# Fitting a helical minibinder to an integron-associated protein

A site that mixes exposed hydrocarbon with polar loops poses two chemical problems. A binder must cover nonpolar side chains without crowding them, and it must compensate any polar groups that it strips of water. Here that site belonged to an integron-associated effector binding protein domain-containing protein from a marine sediment metagenome.

Target sequence: MDQIEHEIVNIDNKKMIVGVELANAEKMAGHILYMWVKLCPQLGKIKGAIDPSTLYGIWHQVDENGNHRKYLVGAEVNNIDSIPDGMQSVIISSGKYVKTTVIEHCGWIPKGWQSSGDWTKQNQMKSVLSKPFFEKYNTQQEVTEKYSVELYRPIE

Starting binder, 67 residues in three helices: MTEEEREYAESLAKQVKETSEKFLADEDGQTDADWALHDKLIVSIQSFAQKVSPEVFGFFVYLVFYN

Here is the predicted structure of the unmutated complex.
């Protein structure tokens, strides 16, 4: 089954994202529902969201070993002049990305990221570890439709 | 808060807690059907937050974490 698809895309303009940093424990499988219960009231405080049906999950702030140490969930905004208390901003860089579309359910996301990395290597491309990796979620999906999320890996 | 909102909040909180406990107990044992239910609950939480007042959603948060 073709649950995972890849293509090369370009993001022409940087994206300004405002959102909430998550602790690692909040991203574990048994904690994801609790995470959304906590996040939804906070995300409602974001002003100037460009598309309220779209949320971003952003791996950023690379540590000394090349690992992304921070994860932010937020929305794209027109400016970062006023950031709500308890929130932060992250910039999604312009440039080339491997876009990996994951279908079925969110349990496929880790395999999607692994497949993204493998596909990047198979096509003789190099990931840019200093740029954020991110996920793009549609919050308006119909309950009866299969889950779909796009994963974005920055490349040279 | 209407009675319909209260009943829905109680039902949703129960499902969230039961599903979360199932995943915590056996992280690697979930089927595609288990994940499909899990994802439907994500959508339900997001939709509820958008449709109801902050006070109603706050009651739901209380049920999930403090009841």
């Amino acid at each position: 089954m073709d649950q995972i698809e890849h293509e090369i895309v370009n993001i022409d303009n940087k994206k300004m994202i405002v959102g909430v940093e998550l602790a690692n424990a909040e991203k574990m499988a048994g904690h994801i529902l609790y995470m959304w219960v906590k996040l939804c009231p906070q995300l409602g405080k974001i002003k100037g969201a460009i598309d309220p049906s779209t949320l971003y999950g952003i791996w950023h702030q690379v540590d000394e070993n090349g690992n992304h140490r921070k994860y932010l969930v937020g929305a794209e905004v027109n400016n970062i002049d006023s950031i709500p208390d308890g929130m932060q901003s992250v910039i999604i860089s312009s440039g080339k990305y491997v876009k990996t579309t994951v279908i079925e359910h969110c349990g496929w996301i880790p395999k999607g990221w692994q497949s993204s990395g493998d596909w990047t290597k198979q096509n003789q491309m190099k990931s840019v570890l200093s740029k954020p990796f991110f996920e793009k979620y549609n919050t308006q999906q119909e309950v009866t439709e299969k889950y779909s999320v796009e994963l974005y890996r920055p490349i040279e | 808060m209407t009675e319909e909102e209260r009943e829905y909040a109680e039902s949703l909180a129960k499902q969230v807690k039961e599903t979360s406990e199932k995943f915590l107990a056996d992280e690697d044992g979930q089927t595609d059907a288990d994940w499909a239910l899990h994802d439907k609950l994500i959508v339900s939480i997001q939709s509820f937050a958008q449709k109801v007042s902050p006070e109603v959603f706050g009651f739901f948060v209380y049920l999930v974490f403090y009841n």

All structures and binding outcomes described here came from computation, not experiment. Each variant was made from, and compared with, the best design so far, called the parent.

## The aromatic side chains of helices 2 and 3

H38W with F65W scored far below the parent. Binder His38, in helix 2, had rested against target Ile32 and Leu33, and Phe65, in helix 3, against target Tyr34, Val37 and Lys38. The variant could not be placed reliably. An indole may have been too bulky at position 38, but neither mutation was tested alone.

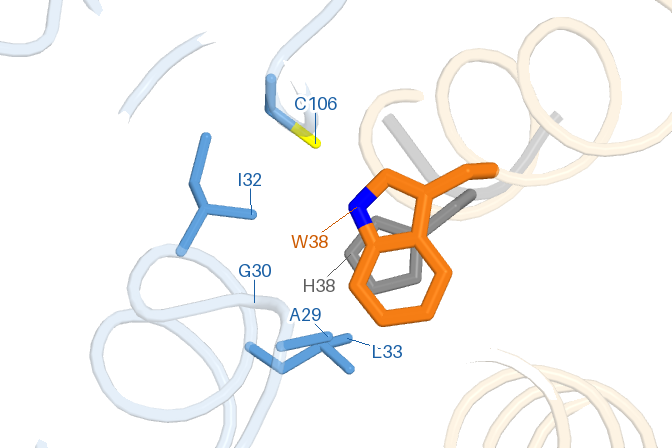
H38W near target Ile32 and Leu33, with the old side chain gray, the new one orange and target residues blue. Only one of the repeated predictions is pictured each time, with dashes for its possible hydrogen bonds; the text counts only contacts that most of the models share.

W35Y and F60L sent computed binding sharply down. Binder Trp35 had spanned target Ala29, His105, Cys106 and Gly107, while Phe60 covered target Val37. Both replacements offered less surface, a possible cause, although no dependable complex emerged to check it against.

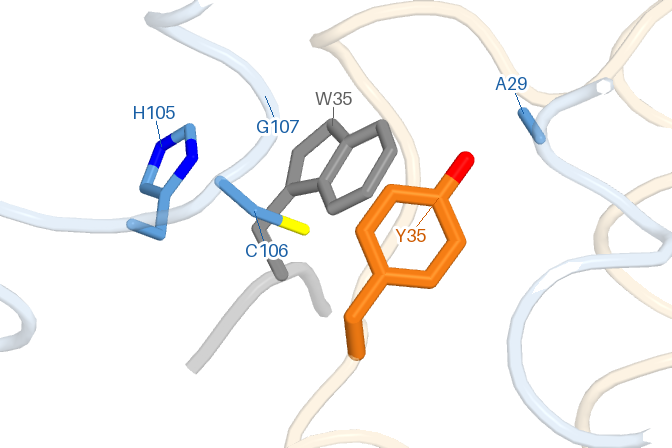
W35Y, overlaid on the parent's pose, beside target Ala29, His105, Cys106 and Gly107.

K17Q, V61A and F65V were together computed to be strongly unfavorable. The shortened helix 3 side chains only grazed target Val37, which both had covered, and position 17 lost its faint contact with target Tyr34. Poorer burial of this nonpolar target helix probably contributed.

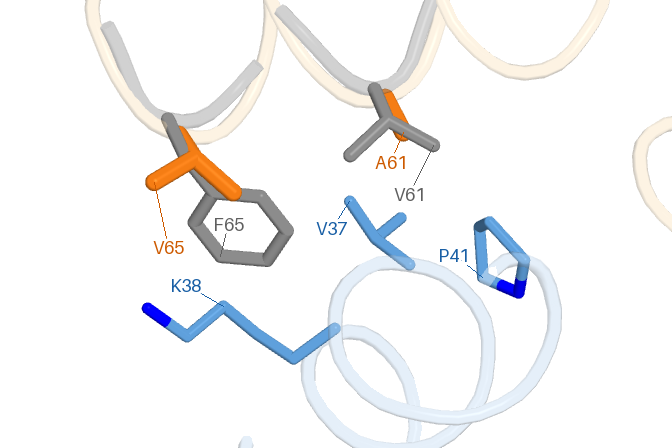
F65V and V61A near target Val37, Lys38 and Pro41, with the old binder overlaid on the new pose.

## Helix 2 and its neighbors along the target surface

With L24S, Q46F and F65W, computed binding rose sharply, and this variant became the parent. In helix 2, Gln46 had contacted only target Thr139, whereas Phe46 also reached Trp36, Leu55 and Tyr137, a hydrophobic pocket suited to a nonpolar side chain. Binder Ser24 and Trp65 touched less of the target than their predecessors had.

Elsewhere, the binder left target His105, its Trp35 met target Pro110, and its Asp39 gained a hydrogen bond to the backbone of target Ile109. Both pocket filling and this new loop contact plausibly helped, though no mutation was isolated.

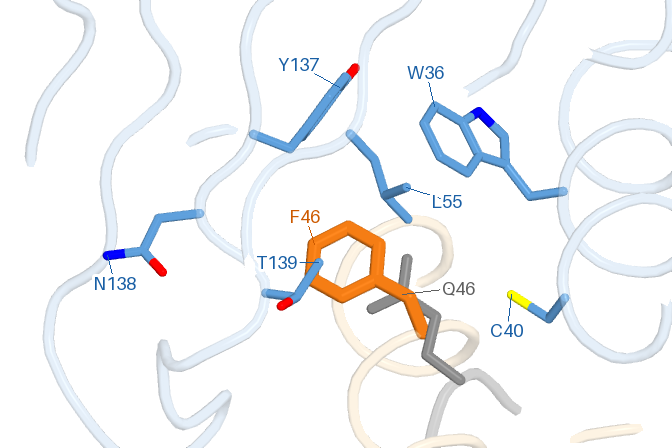
Q46F among target Trp36, Leu55, Tyr137 and Thr139.

D39T plus F60I scored below the new parent. Binder Thr39 stayed against target Ile109 but lacked the backbone hydrogen bond, and Ile60 only brushed target Val37. New contacts elsewhere, including a hydrogen bond from binder His38 to the backbone of target Ala29, apparently did not compensate.

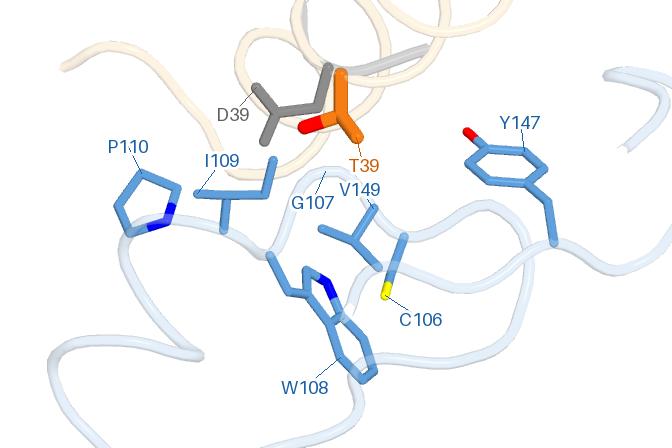
D39T beside target Gly107, Ile109 and Tyr147.

The combination of I42M, F46I and F60D lowered computed binding greatly. Binder Met42 and Ile46 still contacted target Trp36, but Asp60 abandoned target Val37, the binder shifted, and Asp39 lost its bond to target Ile109. A carboxylate is a poor partner for valine, which may explain part of the loss.

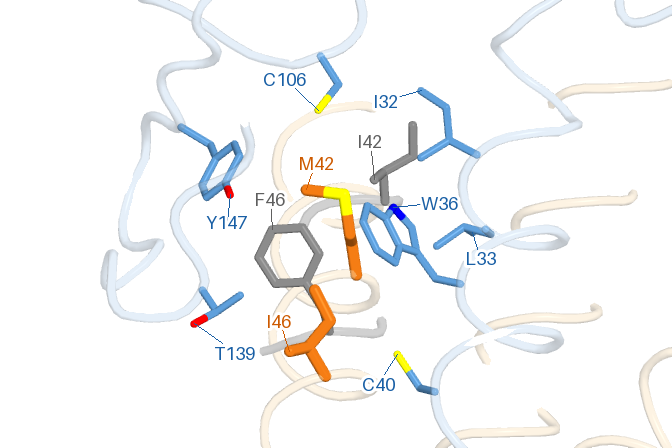
F46I and I42M near target Trp36, Cys40, Thr139 and Tyr147.

V16E and S24T scored far below the parent, with no trustworthy placement. In helix 1, Val16 had lain against target Leu33 and Tyr34, while Ser24 was peripheral. The cost of burying a charge at position 16 seemed the likelier cause.

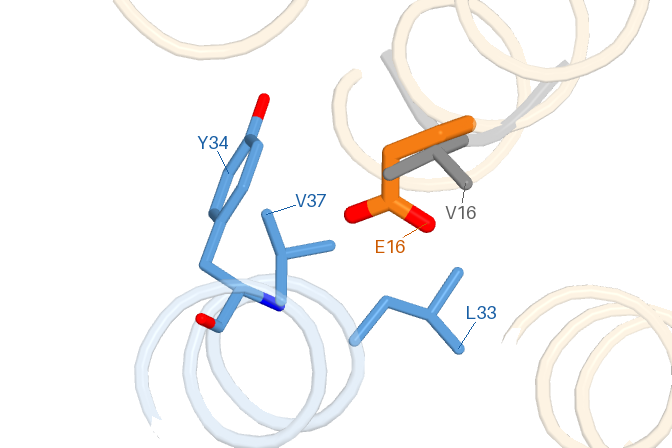
V16E, overlaid on the parent's pose, near target Leu33, Tyr34 and Val37.

F46L with W65F was computed to be favorable, and both mutations were carried forward alongside Ser24. Binder Leu46 kept the contacts with target Trp36, Leu55, Tyr137 and Thr139, so reaching them did not require a ring. The restored Phe65 regained target Val37 and Lys38, and binder Ser47 formed a hydrogen bond to the backbone of target Gln141. Either mutation could have supplied the gain.

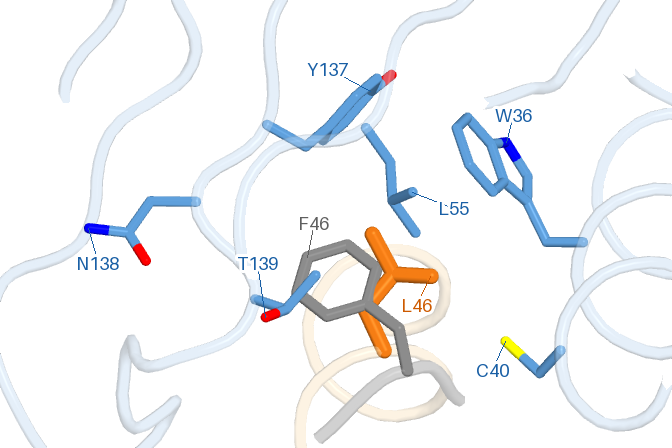
F46L among target Trp36, Leu55, Tyr137 and Thr139.

After K17E, S20Q and D39P, computed binding fell steeply. Binder Glu17 made no lasting contact, Gln20 reached target Gly30 as well as Tyr34, and the binder moved. Pro39 touched target Ile109 without hydrogen bonding to it. Proline also lacks an amide hydrogen and may have distorted helix 2.

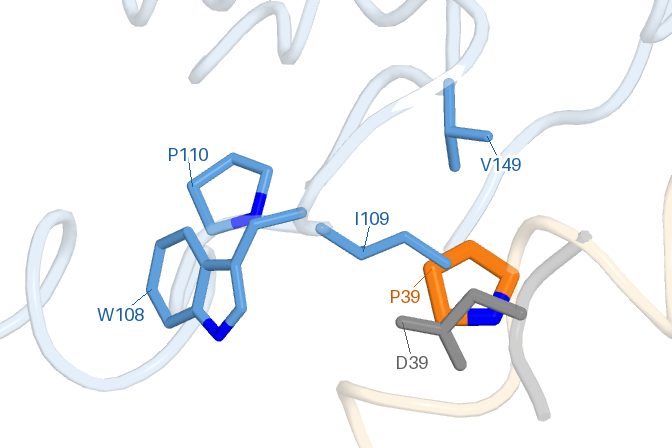
D39P beside target Trp108, Ile109 and Pro110.

S24G, I42V and V43E were computed to be highly unfavorable. Binder Gly24 remained marginal, and Val42 still met target Trp36 and Tyr137. Val43 had contacted target Val143 and Tyr147, but Glu43 kept only the tyrosine, and the nearby bond from binder Ser47 disappeared. Charge on this nonpolar patch and a smaller residue at 42 were both plausible costs.

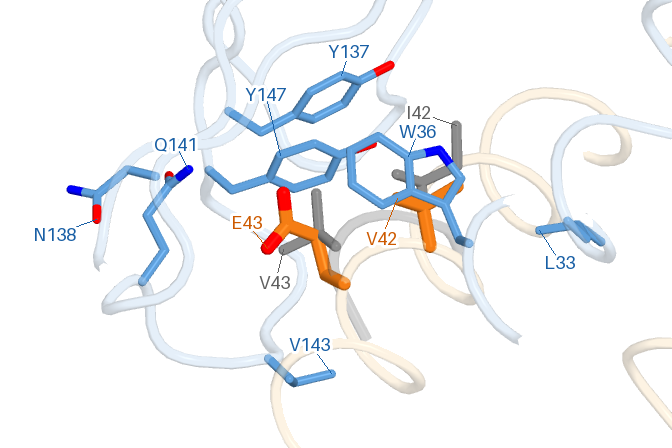
I42V and V43E near target Trp36, Tyr137, Val143 and Tyr147.

## The central target helix and the surrounding rim

A variant carrying F23M, I45H and F60K scored far below the parent. Binder Ile45 had sat against target Leu33, Trp36 and Val37, with Phe23 on target Ala29 and Phe60 on target Val37. No reliable complex was predicted, perhaps because histidine and lysine brought polar groups to a hydrophobic face.

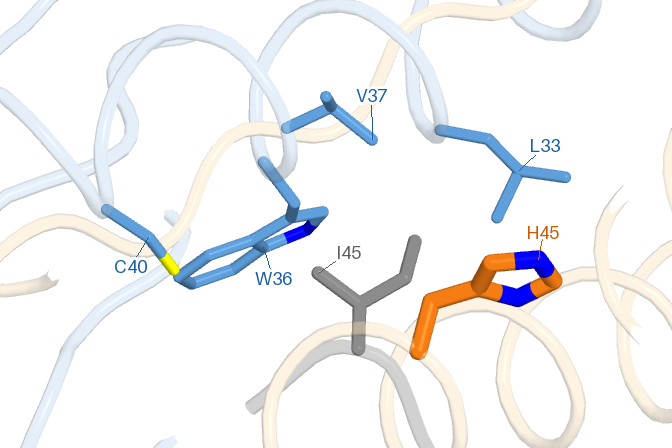
I45H, overlaid on the parent's pose, near target Leu33, Trp36 and Val37.

V16I, D32E and L46Q left computed binding essentially unchanged, so the parent stayed. Binder Ile16 preserved the contacts with target Leu33 and Tyr34. Gln46 lost target Leu55 but retained the rest of the pocket, while position 32 exchanged contact with target Trp108 for a salt bridge to target Lys111. Gains and losses may have cancelled; in this setting, at least, the pocket tolerated an amide.

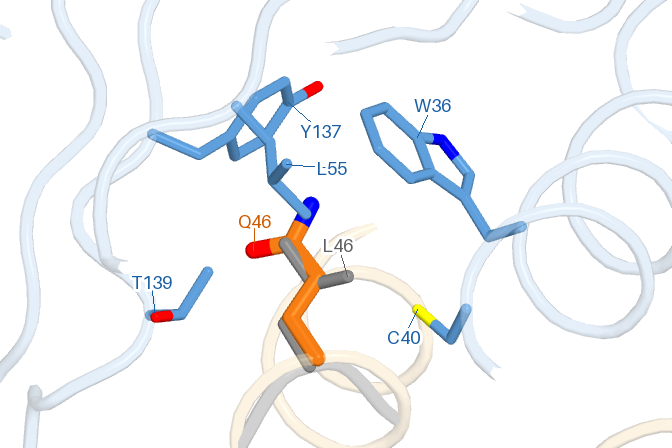
L46Q among target Trp36, Leu55, Tyr137 and Thr139.

D26N and F57L scored about level with the parent and were not kept. Binder Leu57 covered target Cys40 and Pro41 as phenylalanine had, while Asn26, in a loop, gave up the salt bridge to target Lys27. Neither the ring nor that charge pair appeared essential.

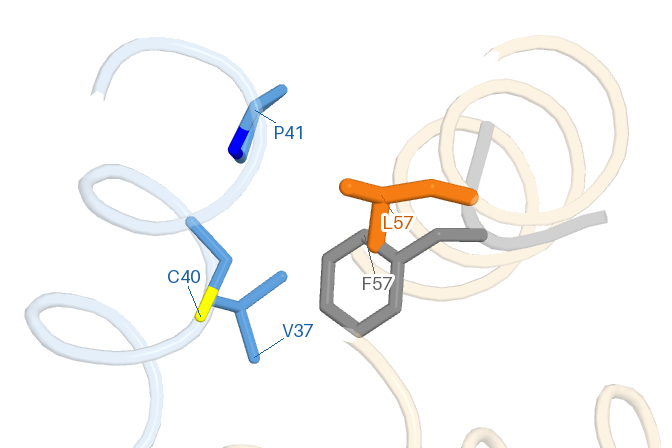
F57L beside target Val37, Cys40 and Pro41.

With I42V, L46M and V64S, computed binding dropped a long way. Binder Val42 and Met46 kept the same target partners, including Trp36 and Tyr137. Ser64 replaced valine's nonpolar contacts with target Tyr34 and Val37 by a backbone hydrogen bond to that tyrosine, and binder Ser47 lost its bond. Both variants containing I42V fared badly, which suggested, without proving, that side-chain volume mattered there.

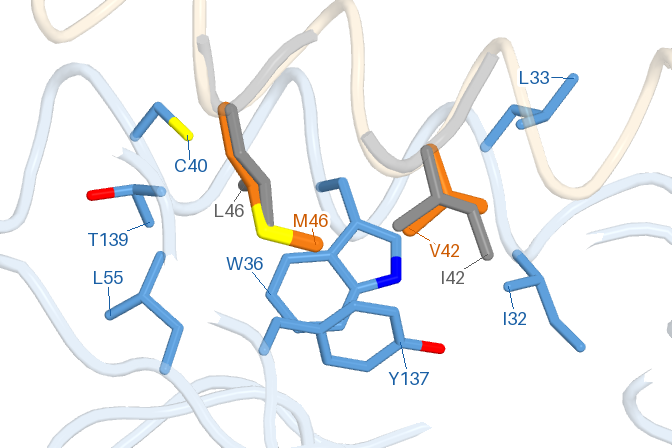
L46M and I42V near target Trp36, Leu55 and Tyr137.

E7K, D32E and L46Q scored far below the parent. Binder Glu32 now hydrogen bonded to target His105, Gln46 lost target Leu55 and Tyr137, and Trp35 and Asp39 let go of target Pro110 and Ile109, respectively. D32E and L46Q had been tolerated alongside V16I, so the difference lay in adding Lys7 or lacking Ile16. Position 7 had no stable target contact before or after, and the contacts did not reveal why the loop interactions changed.

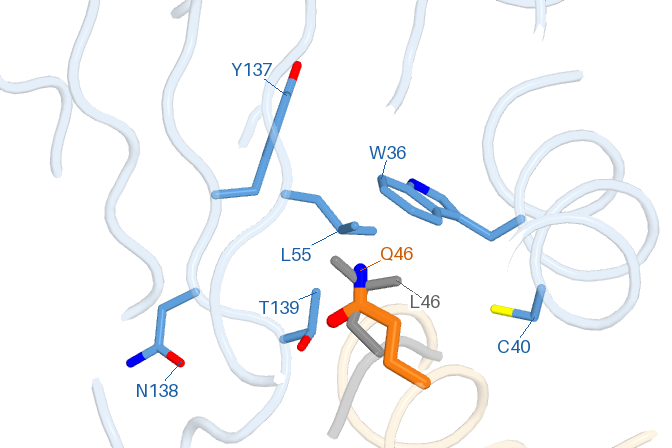
L46Q beside target Trp36, Leu55, Tyr137 and Thr139.

D26E with A49I was computed to be very unfavorable. Binder Asp26 had paired with target Lys27, and Ala49 had sat against target Cys40. The variant had no credible docked position. Since losing the salt bridge had been tolerated earlier, crowding by the branched isoleucine was the more plausible explanation.

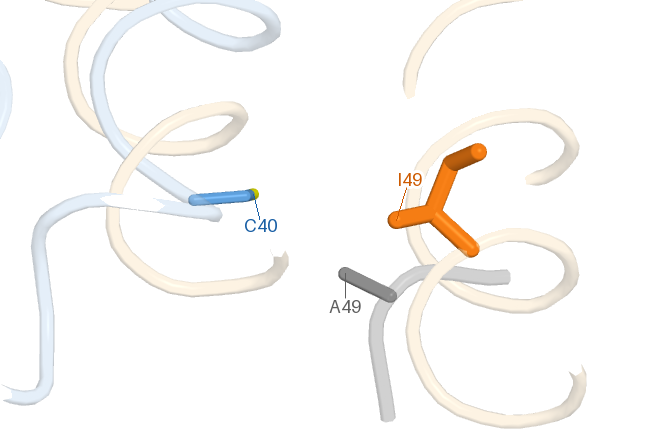
A49I, overlaid on the parent's pose, next to target Cys40.

## The whole interface

The best design was the variant produced by F46L and W65F. It scored far above the start and had a confidently predicted interface. Because position 65 had reverted, its net mutations were just L24S and Q46L.

Final sequence: MTEEEREYAESLAKQVKETSEKFSADEDGQTDADWALHDKLIVSILSFAQKVSPEVFGFFVYLVFYN

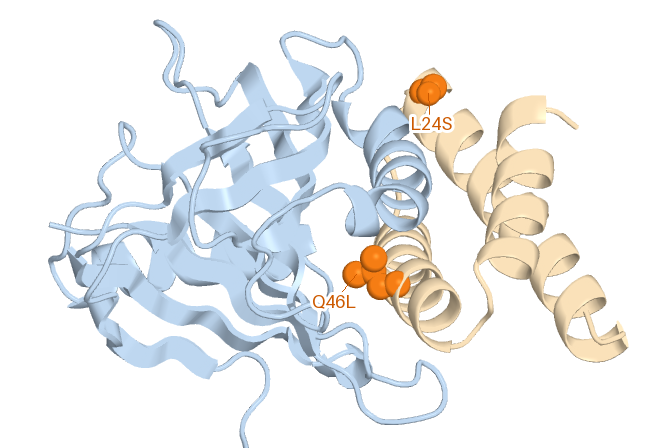
The final complex, with the target pale blue, the binder pale orange and the changed side chains, Ser24 and Leu46, as orange spheres.

The predictions favored broad nonpolar cover of the target helix bearing Leu33, Tyr34, Trp36 and Val37, supplied by binder Val16, Ile42, Ile45, Phe60, Val61, Val64 and Phe65. Both improvements placed a hydrophobic residue, phenylalanine or leucine, at binder position 46 against target Trp36, Leu55 and Tyr137, although glutamine was tolerated in one combination. At the target loops, they favored binder Trp35 against Pro110, binder Asp39 bonded to the Ile109 backbone, binder Val43 against Val143 and Tyr147, and binder Ser47 bonded to the Gln141 backbone.

Isoleucine at binder position 16, asparagine at 26 and leucine at 57 appeared acceptable. The changes to avoid, all inferred from combined mutations, were charged or polar residues at 16, 43, 45 and 60, smaller side chains at 35, 42, 60, 61, 64 and 65, extra bulk at 38 and 49, and loss of the hydrogen-bonding aspartate at 39.